Mutations in an antibody Fv directed at Listeria nucleoside diphosphate kinase

The target was nucleoside diphosphate kinase from Listeria: MEKTFVMVKPDGVQRGLIGQLISRFEQKGLRIKAAKLMQISDSLAKTHYAEHDGKPFFPDLIHFITSGPVFAMVLEGDEAITTARQMMGKTNPLEALPGTIRFDFGLHTNRNIIHGSDSAASAEREIGLFFKKEELLDYEKATDSWL

The starting Fv, numbered sequentially along each chain, was: VH: EVQLVQSGAEVKKPGASVKVSCKASGYNVGAYYTYWVRQAPGQGLEWIGEIIAKLDRTNFNEKFKSRATLTVDTSTSTAYLELSSLRSEDTAVYYCARDHIMDYWGQGTLVTVSS VL: DIQMTQSPSSLSASVGDRVTITCKASQNVSYSLAWFQQKPGKAPKGLIYSASYLQSGVPSRFSGSGSGTDFTLTISSLQPEDFATYYCQQRYSNPDTFGQGTKVEIK

Modelled complex:
């Protein structure tokens, strides 16, 4: 089954959205392979956003993502990358469809609640940056046959 | 353009050490895992270890952990594998590769260990 | 250590043939399986990652499938440049391990 990286960003954490967002992904049928509340270090932020190093917005991006805890998780399921991103909605919350996370909880692009990997390649990279192999758990759920 | 260029072939005696370099261009070498694998003549591939310097993380195949050292010099954009206490079975081509998906590979460095 | 066993060890095929190579893991490796191509005297080249995703620039005649313990690399119509040795690799558990290789030769 496909894995993806999902992260509730500092704005989503401060707004108390972690529990509700976890519930949405589980109810959709995605399996949690790993999850943790963490403070992103300066080095991890700069590593994650290394492709943007040198751009004018880079310092603000680093400041935002390190401004408070994030809730990072690895989700697994059929088409998990596309599924998670469809559940999140478009990057601009005002363009997101009703029922998506960003429509329901967001107003502005720079406070858009949540991040999800945009491809299988970026999922592999992001999972490897935020989690060690042993933090990913392999297990079966009683509901697997009903999905 | 992403490119990995490795140091030249080496001949060593048993008990010596070797240090293989892997110069990266076109990306920030410290922000990506650098993978090290080897291939003995006529044999398959064997994983040695990996390093991501910005996160100060190194993982080894336990087989090599006591003899292998992985480093990255970000100022020269160069990753290094040092293997000590060489034996004849360490004769192999040594490769570096970028990232978890190994999308780019160095050309290989032949290390020959002979008495 | 998770052992990766490829089948067949070698095969002979003609241009245009459909070629199937299998890789069996001694334990569940989920989708953490990659495929590589290597020509004599050259570095390996990544083909497939995470069981089924093509690396950038890899022709669509290559495909990967499977999960858990049983995986398949398929070349739908073999081309002259595809005569090489193919390796699978798991990255589910340390140490990362490779299959012994499958040599694809011209018939």

All structures were modelled, and every effect on binding was predicted rather than measured.

The first round combined heavy R57->Y with light Y92->N. The arginine, in CDR-H2, had hydrogen bonded to the backbone of target G128 and L129, while the tyrosine, in CDR-L3, had rested against target D138 and hydrogen bonded to it. The variant scored far below the starting design and could not be placed reliably on the target. Losing either polar anchor might have been responsible.

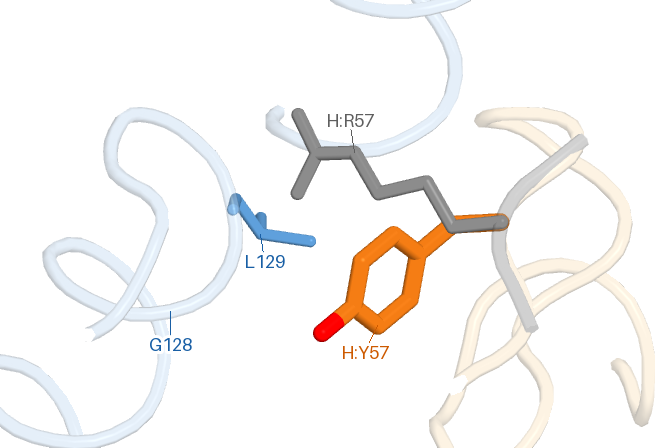
Heavy R57->Y overlaid on the earlier pose, with the old side chain in gray, the new one in orange and target G128 and L129 in blue. Each close-up shows one of several predicted models, with close polar atoms joined by dashes; only those that persist from model to model count as bonds in the text.

Round two paired light S50->G, at a CDR-L2 serine that hydrogen bonded to target E124, with light R91->N, at a CDR-L3 arginine that only grazed target K133. Predicted affinity was much lower, and no dependable binding mode emerged. Glycine lacks the hydroxyl needed for that bond and may have loosened the loop, although its effect was not isolated.

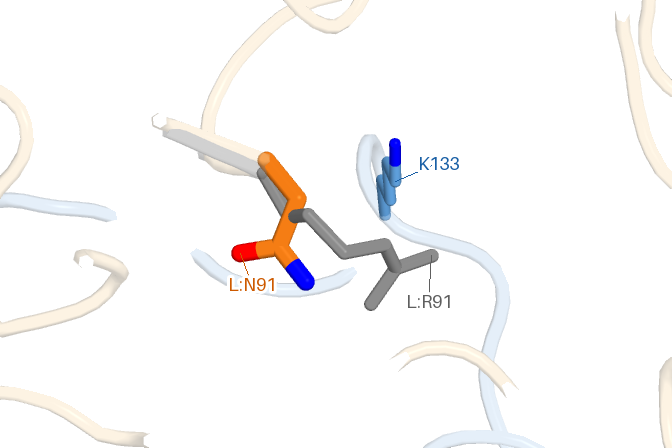
Light R91->N beside target K133, overlaid on the earlier pose.

Heavy Y32->V and heavy D99->E followed in round three. The CDR-H1 tyrosine had lain against target R125, which the CDR-H3 aspartate scarcely reached. The modelled interaction became far weaker, leaving the pose uncertain. A short, branched valine probably could not cover the arginine as a ring did, but the longer acid may also have interfered.

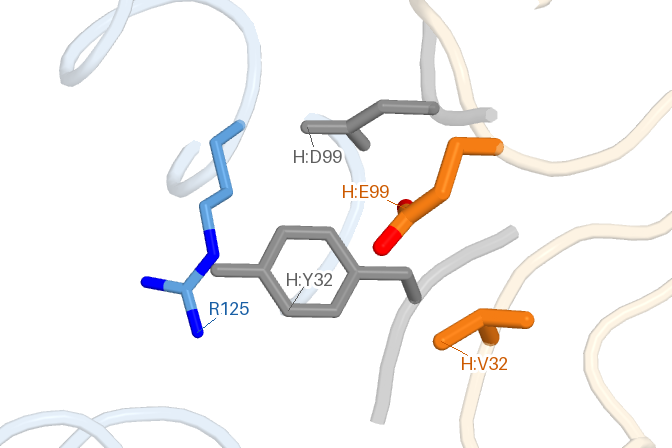
Heavy Y32->V and D99->E with target R125.

Round four introduced light N94->D at a CDR-L3 position with no persistent target contact. Predicted affinity was higher, and the variant became the parent sequence. The aspartate formed a salt bridge with target K133, already the partner of light D96. Adding a negative charge beside the lysine with almost no change in shape apparently outweighed the accompanying loss of packing between light Y92 and target D138.

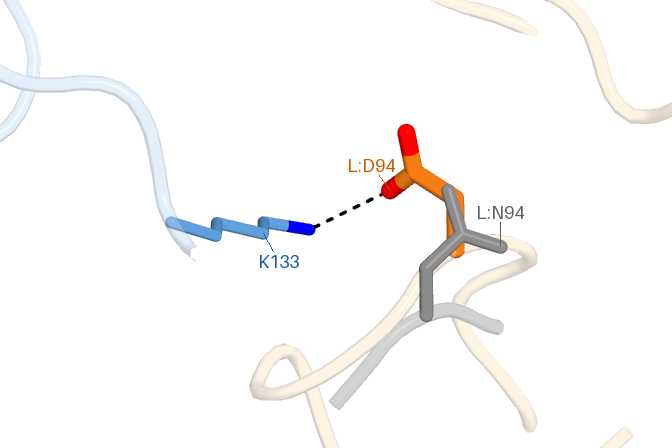
Light N94->D with target K133.

Round five brought together heavy I52->L and L55->R in CDR-H2 and light Y53->H in CDR-L2. Heavy I52 had brushed target T47 and L129, and heavy L55 had nestled against target S43, L44 and T47. Light Y53 had contacted target E2 and A120, hydrogen bonding to the former. This combination scored far below the parent sequence, with no trustworthy pose. A long, charged arginine may have suited the leucine's site poorly, though any of the three mutations could have contributed.

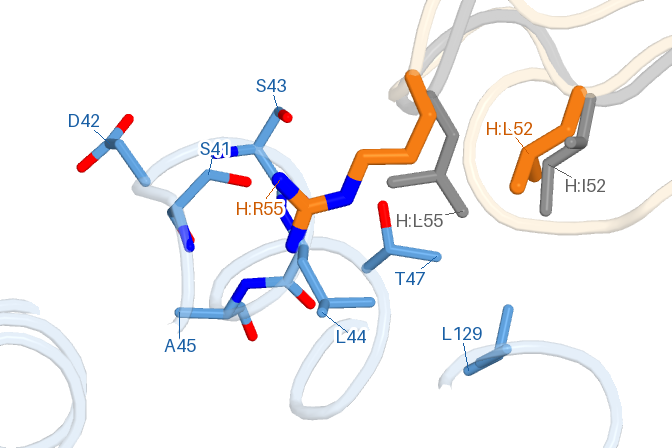
Heavy L55->R and I52->L overlaid on the earlier pose, near target S43, L44, T47 and L129.

In round six, light Y53->E alone replaced the ring that lay against target E2 and A120. The modelled interaction was much weaker, and the Fv had no well-defined position. Glutamate removed the aromatic surface and would have put one acid next to another, so lost packing and charge repulsion were both plausible causes.

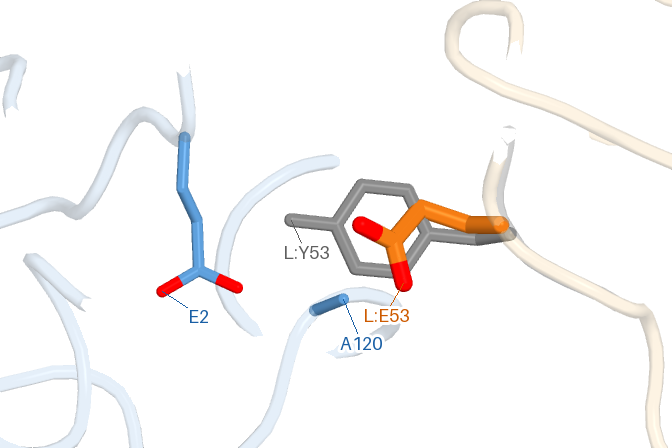
Light Y53->E overlaid on the earlier pose, with target E2 and A120.

Round seven tested heavy L55->P with light S93->G. The leucine had leaned on the target helix bearing S43, L44 and T47, whereas the CDR-L3 serine made only marginal contact with target K133. Predicted affinity was far lower, and no convincing complex formed. Proline restricts a backbone and glycine frees it, so either could have reshaped its loop.

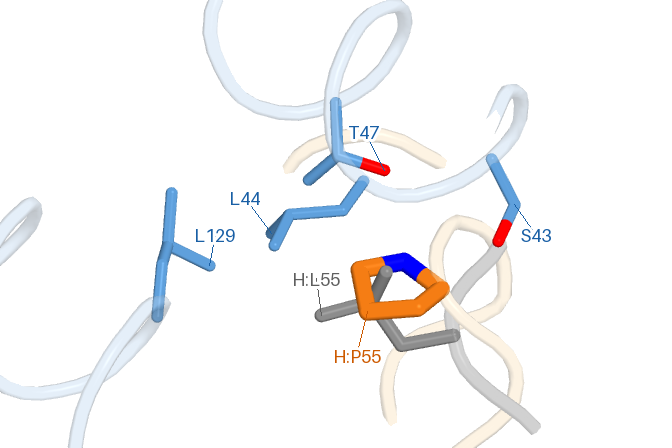
Heavy L55->P overlaid on the earlier pose, among target S43, L44, T47 and L129.

The mutations of round eight were light Y31->S and light R91->Y. The CDR-L1 tyrosine had touched target M1 and hydrogen bonded to its backbone, while the arginine's own backbone bonded to target K133 in this parent sequence. The variant scored above the parent sequence and replaced it. Light S31 now hydrogen bonded to target K3, and light Y92 regained its packing against target D138. Light Y91 kept the backbone bond and added both packing and a hydrogen bond with target E124. That extra grip offered a likely explanation, although the serine's share could not be separated.

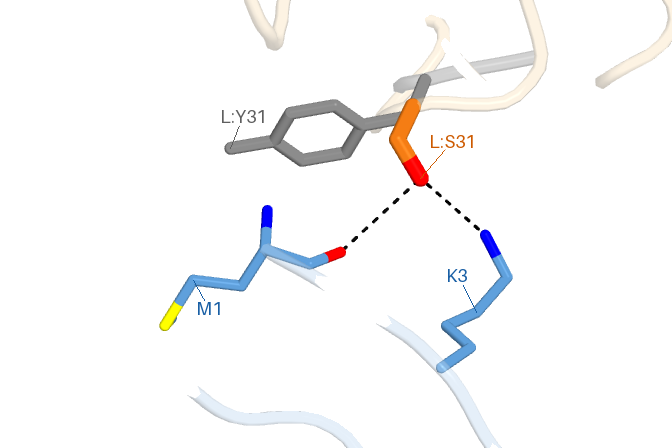
Light Y31->S with target M1 and K3.

Round nine combined heavy D99->M, at the fringe of target R125, with light Y91->N, which replaced the ring engaging target E124. The modelled interaction got much weaker. Methionine found no lasting partner, and asparagine retained only the backbone bond to target K133. Heavy I101 gained packing against target A121, but light Y49 lost its packing there, as did heavy K54 at target T47. Asparagine was probably too short to reach target E124, and removing the heavy-chain charge may have added to the cost.

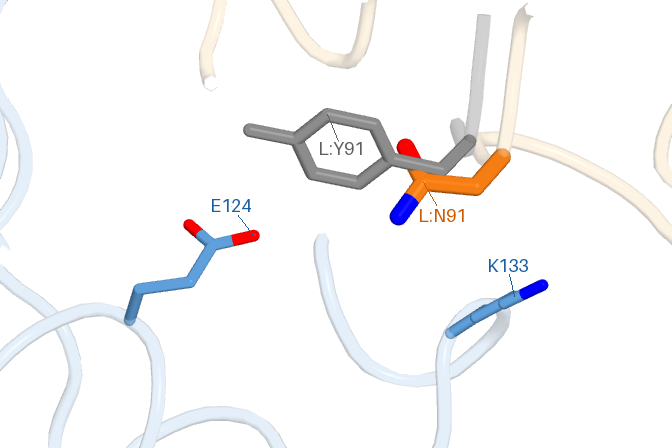
Light Y91->N with target E124 and K133.

Heavy L55->F was the sole mutation of round ten, again at the leucine facing target S43, L44 and T47. It scored far below the parent sequence and yielded no reliable pose. Since phenylalanine is also hydrophobic, the result suggested that this site depended on leucine's size and shape.

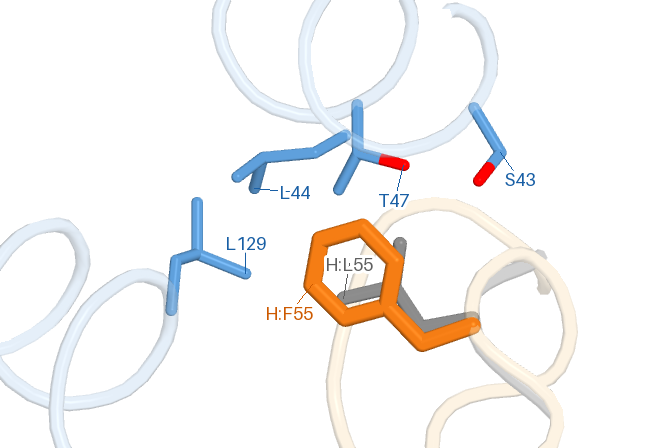
Heavy L55->F with target S43, L44, T47 and L129.

Round eleven altered each heavy-chain CDR, through Y32->H, K54->N and H100->Q. The original residues had packed against target R125, T47 and G128, respectively. Predicted affinity was higher, and all three mutations passed into the parent sequence. Heavy H32 hydrogen bonded to target R125, whereas heavy N54 only skimmed target S43 and T47, and heavy Q100 just reached target K133. Neutral histidine can accept a hydrogen bond from arginine while preserving a ring, which may have offset the lost packing, but none of the three was tested alone.

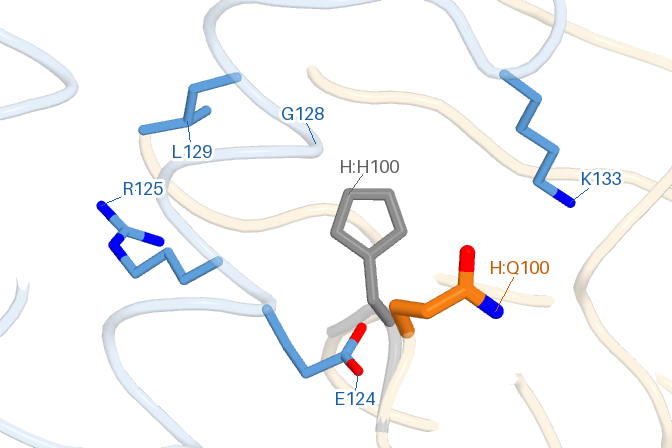
Heavy H100->Q with target E124, R125, G128, L129 and K133.

In round twelve the mutations were heavy Y33->E, light Y49->E and light S93->Q. Heavy Y33, in CDR-H1, and light S93 had made glancing contacts with target G128 and K133, respectively. Light Y49, a framework residue, had covered target A120, A121 and E124 and bonded to the backbone of A121. The modelled interaction was far weaker. Light E49 kept that bond but packed only against target A120, heavy E33 had no stable contact, and light Q93 stayed peripheral. Hydrogen bonds from light S31 to target K3 and from light Y91 to target E124 also disappeared. Exchanging a broad ring for an acid near target E124 was a likely contributor.

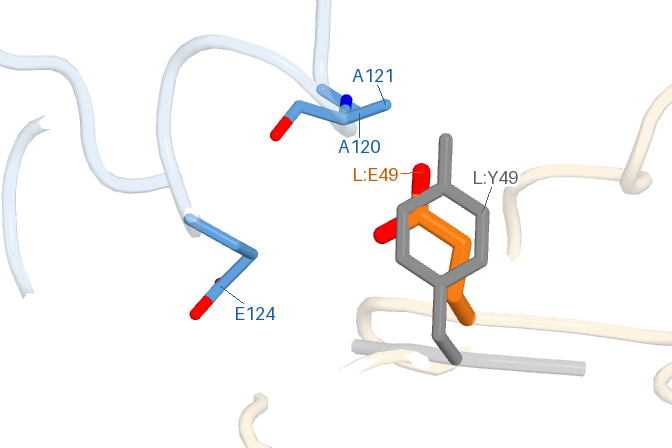
Light Y49->E with target A120, A121 and E124.

Round thirteen made light S30->L in CDR-L1, where serine had lightly touched target K3, E76 and D138. Predicted affinity was much lower. Leucine packed against target D138, but light Y92 lost both its packing and its hydrogen bond there, and light S31 lost its bond to target K3. The bulkier side chain seemed to displace better-suited neighbours from a charged patch.

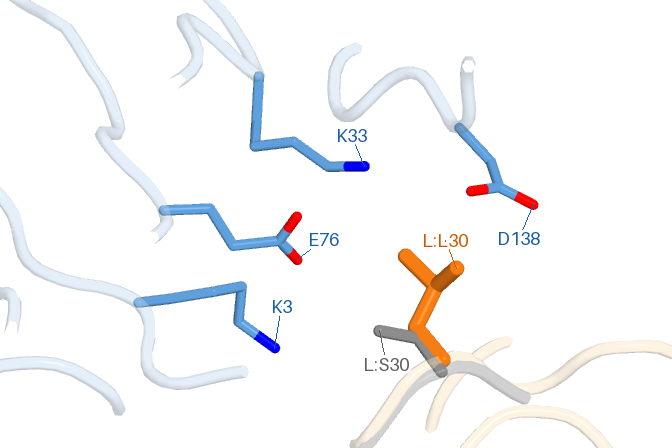
Light S30->L with target K3, K33, E76 and D138.

Round fourteen joined light N28->R, in CDR-L1, with light Y92->P. Both original residues had hydrogen bonded to target D138, and the tyrosine had also pressed against it. The pair scored below the parent sequence. Arginine packed against target D138 and formed a salt bridge with it, while proline merely grazed target K133. The new ion pair apparently did not make up for the missing tyrosine or a more constrained loop.

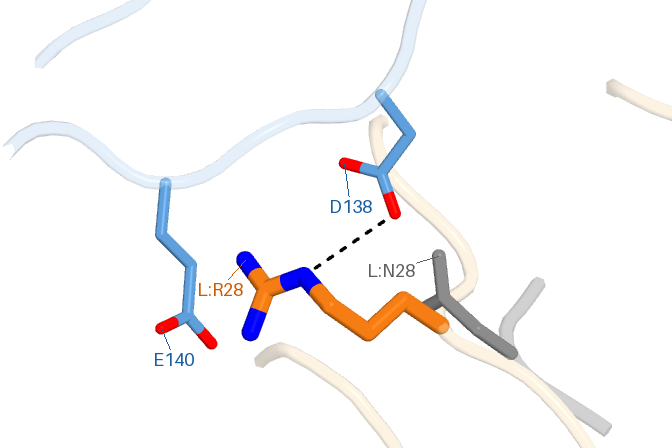
Light N28->R with target D138 and E140.

The best design was that of round eleven, whose predicted affinity was far higher than at the start and whose interface was modelled with confidence. It carried heavy Y32->H, K54->N and H100->Q together with light Y31->S, R91->Y and N94->D: VH: EVQLVQSGAEVKKPGASVKVSCKASGYNVGAHYTYWVRQAPGQGLEWIGEIIANLDRTNFNEKFKSRATLTVDTSTSTAYLELSSLRSEDTAVYYCARDQIMDYWGQGTLVTVSS VL: DIQMTQSPSSLSASVGDRVTITCKASQNVSSSLAWFQQKPGKAPKGLIYSASYLQSGVPSRFSGSGSGTDFTLTISSLQPEDFATYYCQQYYSDPDTFGQGTKVEIK

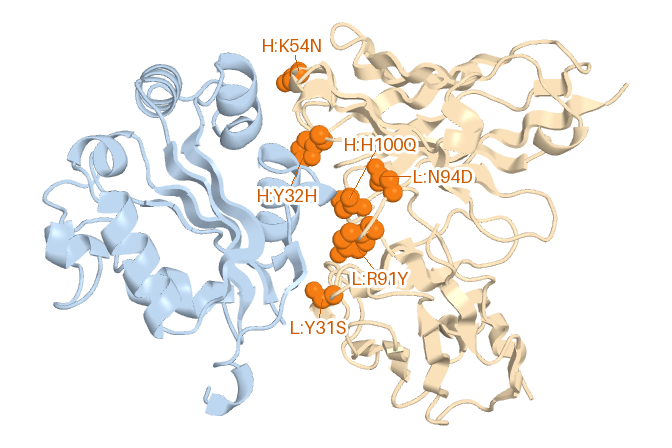
The final complex, with the target in pale blue, the Fv in pale orange and side chains that differ from the start as orange spheres.

Overall, the predictions favored acids at light 94 and 96 to pair with target K133, and light N94->D was the only gain traced to a single mutation. They favored tyrosines that could both pack and hydrogen bond: light Y49 and Y91 around target E124, light Y53 at target E2, and light Y92 at target D138. Small polar residues at light 28, 31 and 50 added bonds to target D138, K3 and E124, respectively. The preferred heavy chain set L55 and A31 against the helix around target T47, H32 at target R125, R57 at the backbone of target L129, and I101 against target E124.

The clearest changes to avoid were an acid at light 53, a bulky hydrophobic residue at light 30 and an aromatic ring at heavy 55, each of which greatly lowered predicted affinity on its own. Proline or glycine in the contacting loops, and loss of the rings at heavy 32 or light 49, 91 and 92, were also disfavored, though these were tested only alongside other mutations.